# Designing a minibinder against a Kin17 WH-like domain

The target is a DNA/RNA-binding protein Kin17 WH-like domain-containing protein from rosids.

Target sequence: MGKNDFLTPKEIANRIKAKGLQKLRSYCQICQKQCRDLNEFKCHCMSESHQRQMQIFGGNPIHRIVVGYSEKFEQNFVDLMKRSHRFSRVAATVVYNEFINDRHHVHMNSTQWATLTEFVEHLGRTGKCEVDQTENGCFITYIDRDSEGYIPQNA

Starting binder: SRRRRIRRRIRRIRRALFRLLRQGKNVARVYFLLQLLSMIAEAFETGGNSDEQIEEMLDIIEQAIRQIESQ

Predicted structure:
Amino acid sequence: MGKNDFLTPKEIANRIKAKGLQKLRSYCQICQKQCRDLNEFKCHCMSESHQRQMQIFGGNPIHRIVVGYSEKFEQNFVDLMKRSHRFSRVAATVVYNEFINDRHHVHMNSTQWATLTEFVEHLGRTGKCEVDQTENGCFITYIDRDSEGYIPQNA
Amino acid sequence: SRRRRIRRRIRRIRRALFRLLRQGKNVARVYFLLQLLSMIAEAFETGGNSDEQIEEMLDIIEQAIRQIESQ
């Protein structure tokens, strides 16, 4: 493959669309900008205004962005569980689909977690939820440690 | 399983893209790829695309990374 086979952002976007990535929201969390499709999102990411926003966060803007949005993502996800699934065992994907249905949700693409499973494992490790990996999926149960009836078993 | 291997692949690709960001070259292109990877991962976790479609899209991202690394 010669020089003309180099994958430009336009070519990458076209090839991804051809593979069927059509249902995803194209949102830039840094600029708080909703894009209509992948091509518009590509143009936004290449724009001078986006690059300026990236530089405003200082010398390590990706790290600061990831830390801040990761904290907000976790807080908002756990708050959703607390409000809507406080006393029930629920599939992680069900909660996540509810979470992303809110148009103002913090998008996972700006967080430290690459996948929902990685995030849910983090929730289990940090004591926010009990995590049950089963043949039928990953299930989570909110752990309420703030005063609302949490009672250790066999105390 | 196939889905566990796909998750590991996504994490590996993400680490490679962050490494490229720290190098400071092709920042706009690398950031675009990071965001695209996250969209692919969301489709994977929510069942928006088949596992085969996800793997094909990851192939495209990895090809783009290799081209950036070769420059």

None of these binders has been made or tested, so all structures and binding effects are predictions.

## Helix 2 and its neighbors

The first design is R11E/F32L/S38W/E42K. On the binder's helix 1, R11 touches target E118. On helix 2, F32 nestles among target P9, I12, L38, F41, K42, C45 and M46, while S38 meets target N109 and E42 meets target Y96.

The binder bearing these mutations is predicted to stick far worse than the starting design, and no reliable bound structure emerges. Placing an acid beside target E118 and shrinking a central hydrophobic side chain are both plausible causes.

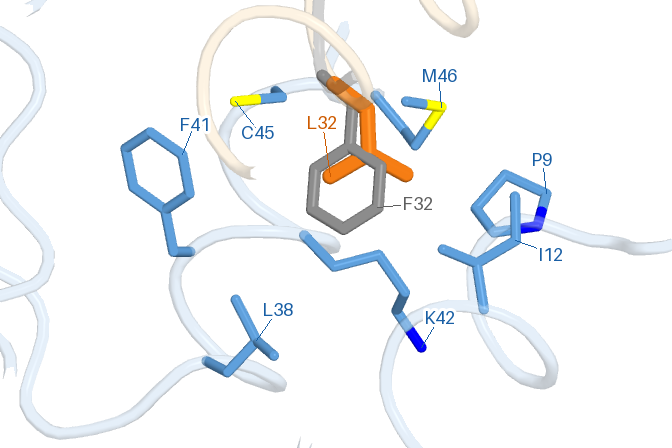
F32L laid onto the earlier pose near target P9, I12, L38 and F41, with the old side chain gray, the new one orange and target residues blue. Only one of the repeated predictions is pictured each time, with dashes for its possible hydrogen bonds; some don't hold up in repeat predictions, and the text doesn't count them.

L33E/Q35I/I40V/E45R lies entirely in helix 2. Binder L33 rests against target I12, Q35 hydrogen-bonds to target N109, I40 grazes target I16 and L21, and E45 hydrogen-bonds to target T117.

The predicted effect on target engagement is a steep drop, with the binder's placement uncertain. A charge against I12 or the loss of hydrogen bonds could be responsible.

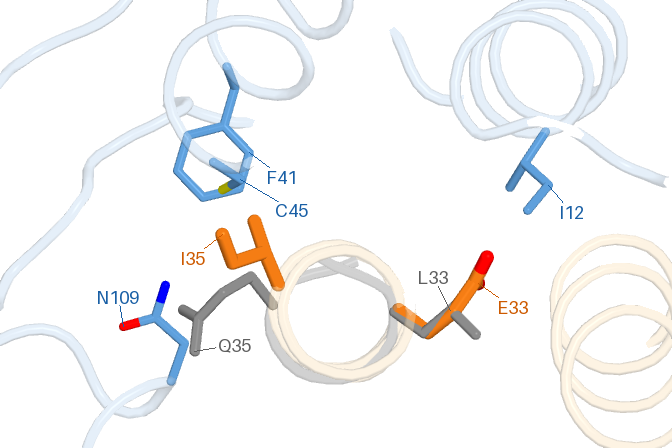
Q35I and L33E laid onto the earlier pose, near target I12, F41 and N109.

Next is A28E/R29I/Y31R/I60A. Binder A28 touches target M46, R29 lies against target F6 and P9, and Y31 meets target I30, C45, H50 and M54. On helix 3, I60 contacts target R15, I16 and K19.

This mutant should bind far less avidly than the starting design, and it finds no convincing position on the target. New charges in largely nonpolar surroundings may be costly, though no mutation can be singled out.

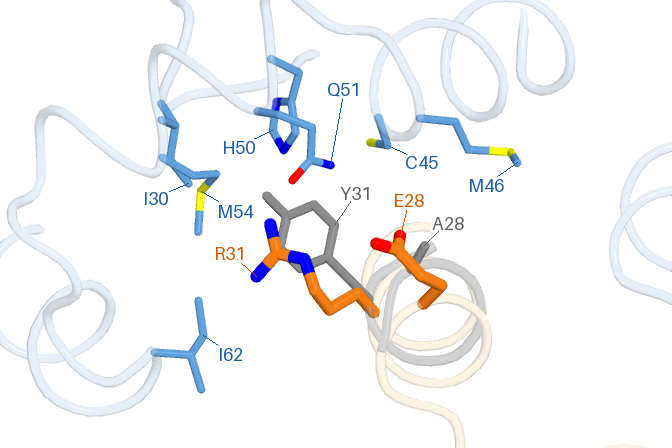
Y31R and A28E near target I30, C45, M46, H50 and M54.

In F18A/R29Q/M39I/E45Q, binder F18 starts against target I62 and V66, R29 against target F6 and P9, M39 against target S26, L38 and F41, and E45 beside target T115 to T117.

If these mutations were made, binding would probably be about the same, so the starting design stays. Binder A18 loses contact, but Q29 and Q45 hydrogen-bond to the backbone of target L7 and L116, respectively, and I39 meets target L21, L24 and S26. Gains and losses may cancel.

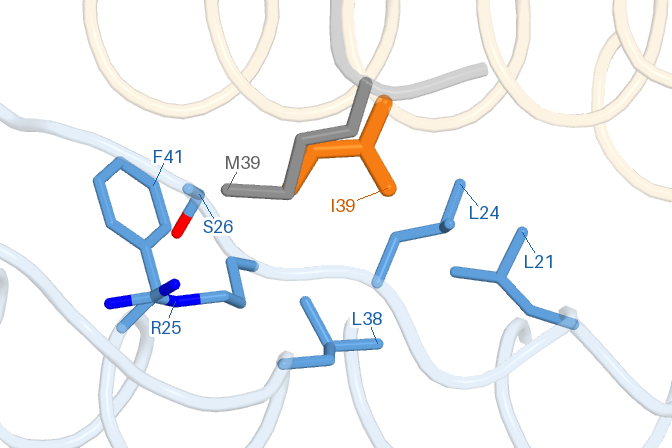
M39I among target L21, L24, S26, L38 and F41.

## The target's N-terminal stretch and central loop

R29Y alone replaces the binder arginine that lies against target F6 and P9.

The binder bearing R29Y is predicted to stick better, and it becomes the best design so far. The tyrosine keeps those neighbors, reaches target I12 and hydrogen-bonds to the backbone of target L7. Although some contacts fade elsewhere, an aromatic ring with a polar tip likely suits this greasy patch better than a charged chain.

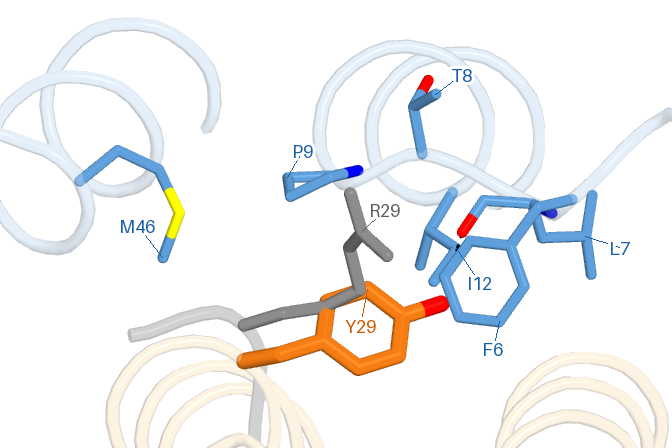
R29Y beside target F6, L7, P9 and I12.

On that background, S38E swaps the small helix 2 serine touching target N109 for an acid.

Modelled engagement is reduced, and the mutation is dropped. Binder E38 still touches N109 but finds no hydrogen bond or salt bridge. In this pose, it may pay for shedding water without getting anything back.

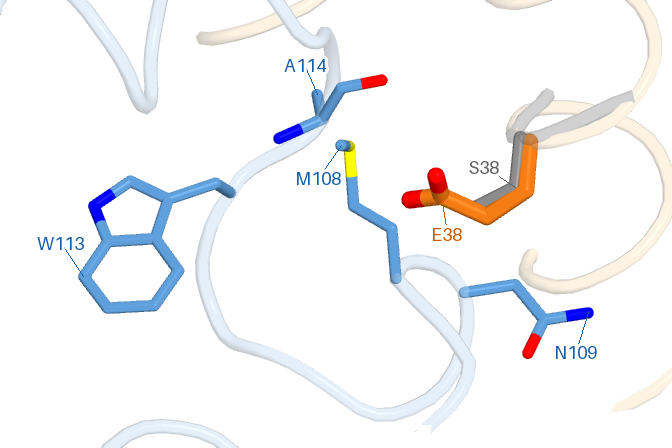
S38E near target M108, N109, W113 and A114.

L36I reshapes a helix 2 side chain that contacts target I16 and L38.

The L36I mutant should bind about as well as the best design so far, and it is not kept. Isoleucine retains target I16 and loses L38, suggesting that the latter contact matters little.

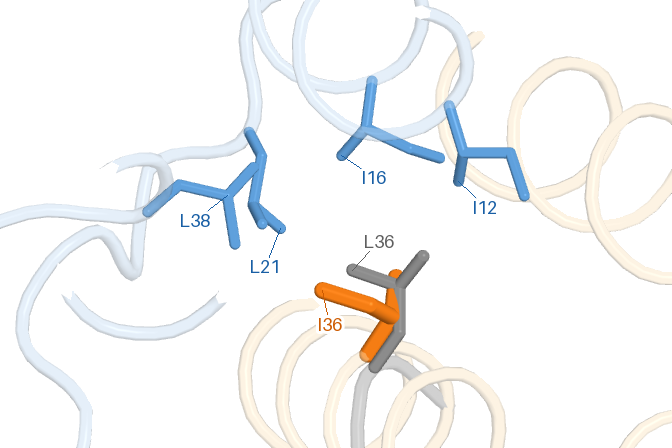
L36I near target I12, I16, L21 and L38.

Q35S/L36M/Q53F changes that leucine along with two glutamines. Binder Q35 touches target F41 and hydrogen-bonds to target N109, while Q53, on helix 3, bonds to the backbone of target K19.

If these mutations were made, binding would probably be badly compromised, and the modelled complex is unreliable. Serine may be too short to stand in for Q35, and phenylalanine cannot supply Q53's hydrogen bond.

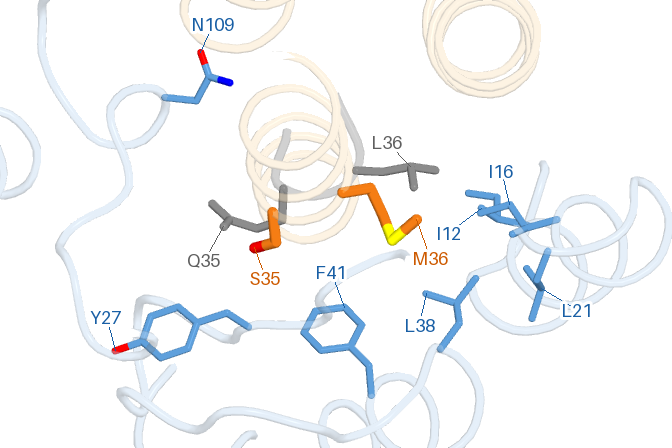
L36M and Q35S near target I16, L38, F41 and N109.

The next design is Y31Q/S38E/M39Q/Q63E. At this point binder Y31 touches target I30 and H50, S38 touches target N109, and M39 lies among target L21, K23, S26, L38 and F41. On helix 3, Q63 hydrogen-bonds to target R15.

The binder bearing this set is predicted to stick better, and all four mutations carry forward. Binder Q31 hydrogen-bonds to target Q29, Q39 bonds to the backbone of target R25, and E63 forms a salt bridge with target R15. Binder E38 now pairs with target R25 and hydrogen-bonds to target Y27, H107 and the N109 backbone.

The glutamate that was unfavorable alone has found partners, perhaps because the changes at binder positions 31 and 39 let helix 2 sit differently against the target's central loop. The credit belongs to the combination.

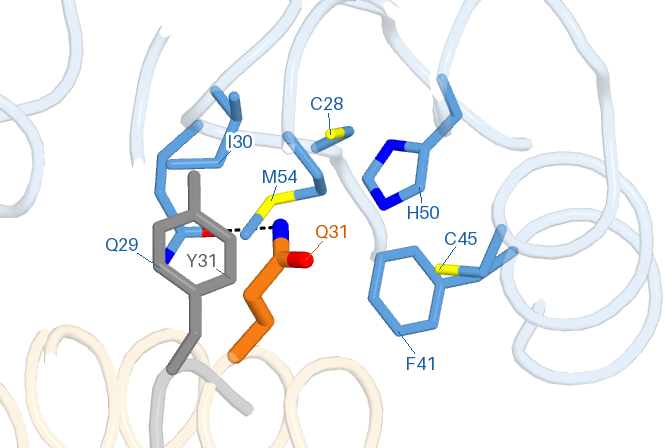
Y31Q near target Q29, I30, F41 and H50.

## Around target N109 and L21

R14K/L34H/E56D changes a residue on each helix. Binder R14 hydrogen-bonds to the backbone of target M108, N109 and T111, L34 bonds through its own backbone to target N109, and E56 forms a salt bridge with target K19.

Predicted engagement improves, making this the best design so far. Binder K14 keeps the backbone bonds and adds contact with target W113, D56 keeps the salt bridge, and H34 gains a hydrogen bond to target Q29. Histidine's link between Q29 and N109 is an appealing explanation, but it is not tested alone.

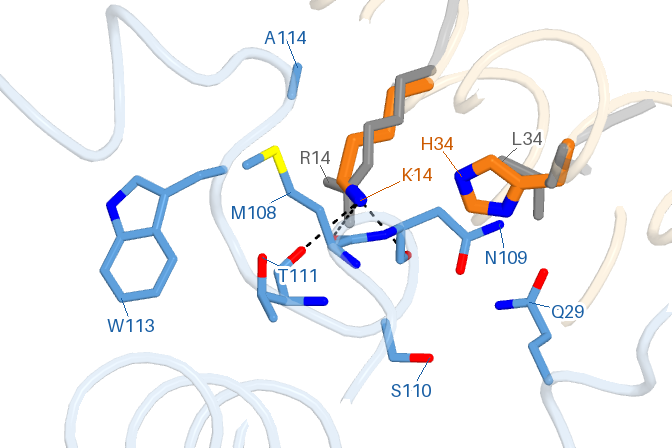
R14K and L34H near target Q29, M108, N109, T111 and W113.

A41P puts proline into helix 2, where the binder's alanine only brushes target A114.

The A41P mutant should bind far less avidly, and it has no dependable bound structure. Proline lacks the backbone NH that a helix needs, so it probably distorts the helix carrying much of the interface.

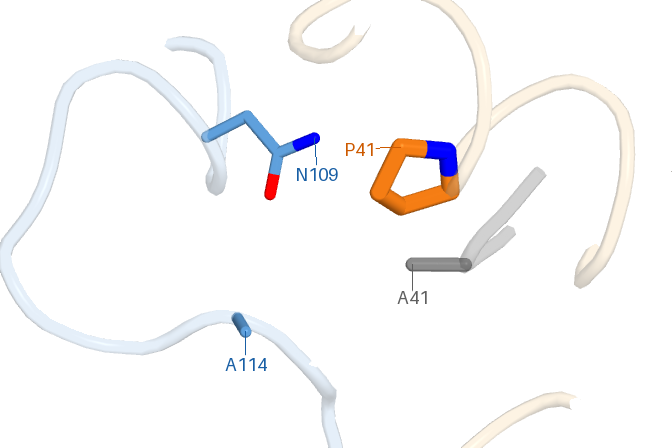
A41P beside target N109 and A114.

K14A removes the binder lysine that bonds to the backbone of target M108, N109 and T111 and leans on target W113 and A114.

If K14A were made, binding would probably be much the same, and the lysine stays. Alanine retains only a faint contact with A114. The lost hydrogen bonds apparently contribute little, perhaps because water can replace them.

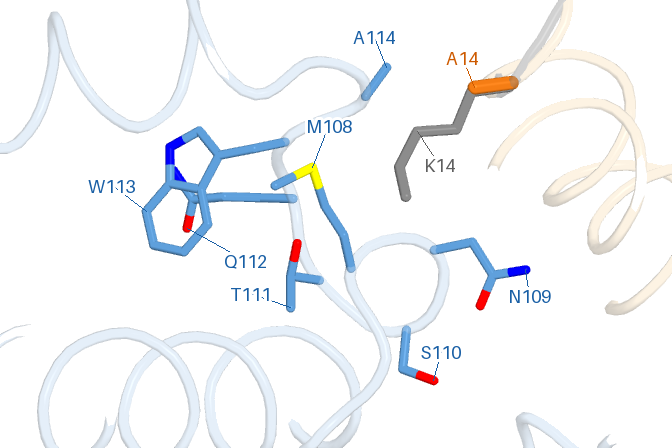
K14A beside target M108, N109, T111, W113 and A114.

A43M lengthens a helix 2 residue that just reaches target L21.

The binder bearing A43M is predicted to stick about as well as the best design so far, which remains unchanged. Methionine settles against L21, but binder M57 loses that same contact and binder N49 loses its bond to the backbone of target G20. This looks like an even trade.

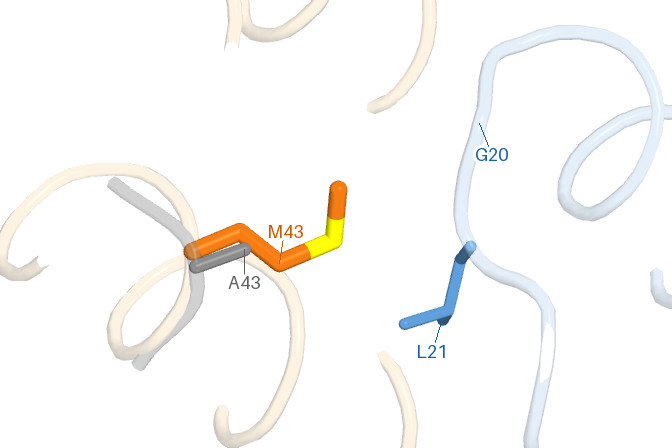
A43M next to target G20 and L21.

## Around target Y27 and F57

In R22W/Q31K/Q53Y, binder R22 on helix 1 starts out hydrogen-bonded to the backbone of target F57 and N60. Binder Q31 bonds to the backbone of target Q29 and I30, and Q53 to that of target K19.

Computed engagement falls sharply, with no trustworthy placement on the target. Lysine cannot both donate and accept hydrogen bonds as glutamine does, and the new rings may fit poorly, but the cause is unresolved.

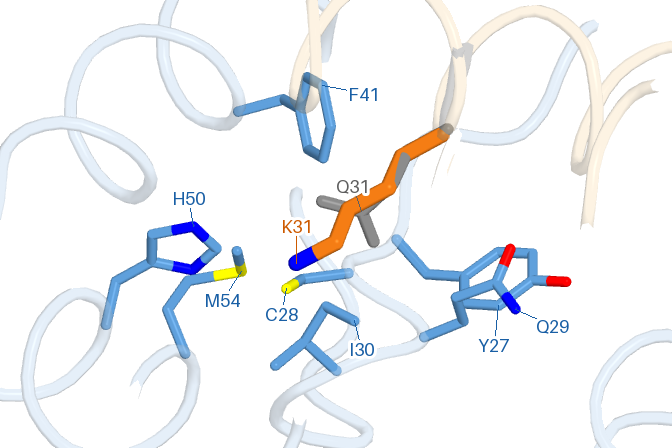
Q31K laid onto the earlier pose near target C28, Q29, I30 and F41.

H34T/Q35W/Q53E/S70Y follows. Binder H34 links target Q29 and N109, Q35 now bonds to the backbone of target Y27, Q53 bonds to that of target K19, and S70 has no lasting contact.

This mutant should bind far less avidly than the best design so far. Binder W35 spreads across target L24 to S26, L38 and F41 and bonds to the R25 backbone, but T34 and E53 lose their hydrogen bonds and Y70 finds no partner. The extra bulk seems not to repay the lost polar links.

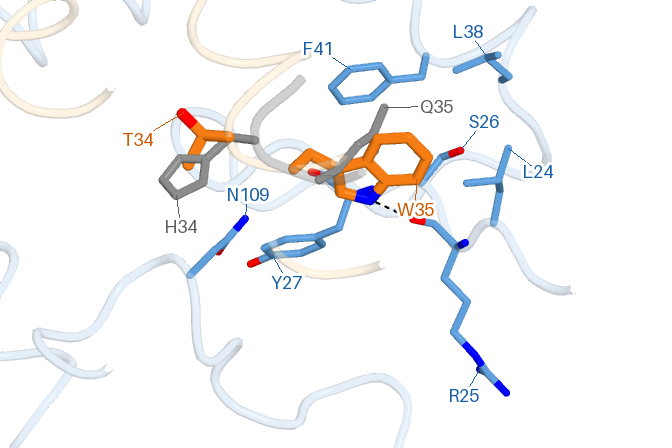
Q35W and H34T near target R25, Y27, L38, F41 and N109.

R22Y/H34N/M57D revisits binder R22, beside target F57, N60 and I62, and H34, between target Q29 and N109. Binder M57, on helix 3, lies against target I16, K19 and L21.

If these mutations were made, binding would probably be comparable, and they are not adopted. Binder Y22 bonds to the backbone of target G58 and N60, N34 preserves the links to Q29 and N109, and D57 keeps only I16. Retaining similar hydrogen bonds may be what matters here.

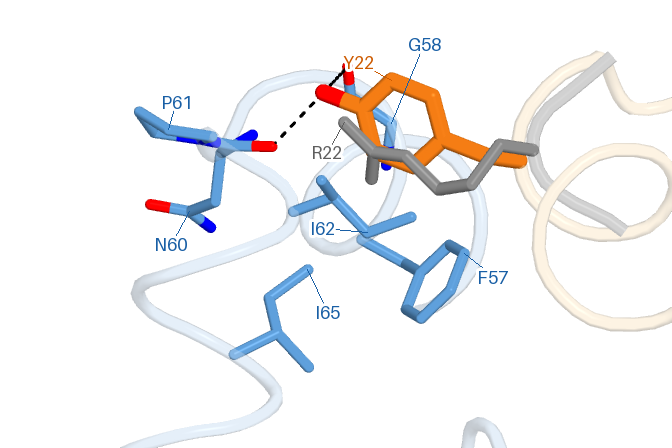
R22Y near target F57, G58, N60 and I62.

In R11Q/E38D/I60F/A64D, binder R11 begins paired with target E118, and E38 with target R25, Y27 and H107. Binder I60 rests on target R15 and I16, while A64 skims target L7 and I12.

The binder bearing these mutations is predicted to stick far worse. Binder Q11 still hydrogen-bonds to E118, F60 shifts toward L7 and I12, and D64 makes little contact. Binder D38 touches only target N109, so aspartate may be too short for the polar network, although the other mutations could contribute.

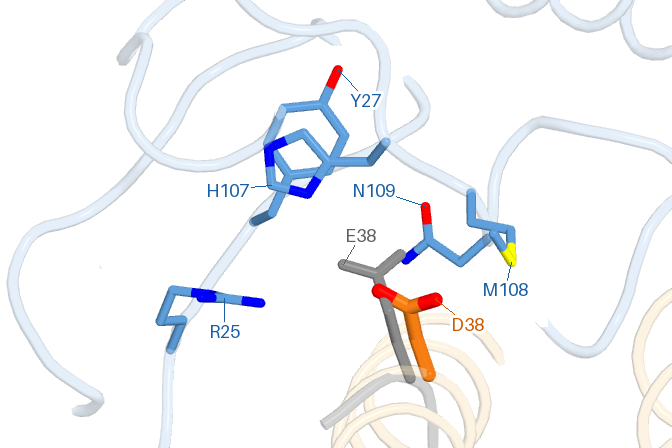
E38D near target R25, Y27, H107 and N109.

K14R/F32Y/H34Q/E42Q makes conservative swaps. Binder K14 bonds to the backbone of target M108, N109 and T111, F32 sits against target P9, I12 and L38, and H34 links target Q29 and N109. Binder E42 pairs with target R25 and hydrogen-bonds to target Y96.

Predicted engagement is reduced, so the set is dropped. Binder R14 keeps only its T111 hydrogen bond, while Q34 retains its bonds. Binder Y32 trades target I12 for A13 and F41, and Q42 keeps Y96 but loses the salt bridge. Since K14A changes little, that lost bridge or a hydroxyl in a greasy pocket seems the likelier cause.

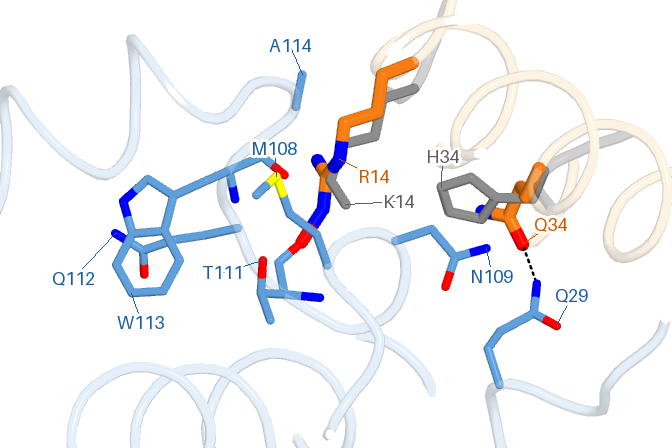
K14R and H34Q near target Q29, N109, T111 and A114.

## The whole interface

The best design overall carries R14K/R29Y/Y31Q/L34H/S38E/M39Q/E56D/Q63E. It is predicted to bind far better than the starting design, with a confidently modelled interface.

Final binder: SRRRRIRRRIRRIKRALFRLLRQGKNVAYVQFLHQLLEQIAEAFETGGNSDEQIEDMLDIIEEAIRQIESQ

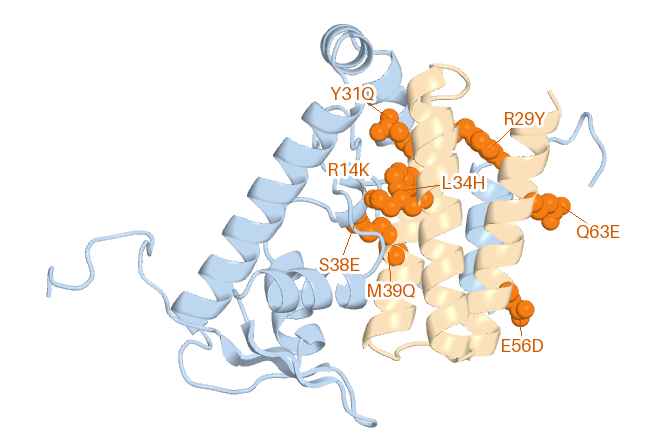
The final complex, with the target pale blue, the binder pale orange and side chains that differ from the start as orange spheres.

## What this target wants from a binder

The predictions favor an interface carried by helix 2, with aromatic side chains at binder positions 29 and 32 against target P9 and I12. Tyrosine at 29 is the only gain traced to a single mutation.

Further along the surface, they favor polar side chains: glutamines at binder positions 31, 35 and 39 for the target's central loop, histidine or asparagine at 34 for target Q29, and glutamates at 38 and 42 for target R25. These appear to work together, since glutamate at 38 is unfavorable when added alone. On helix 3, acids at 56 and 63 complement target K19 and R15.

Binder positions 14, 36 and 43 tolerate the single swaps tried. The predictions argue against proline within helix 2 and, less directly, against shortening binder E38, putting a positive charge at 31, or replacing F32, Q35 or Q53. Those last warnings all come from designs with several mutations, so the blame remains uncertain.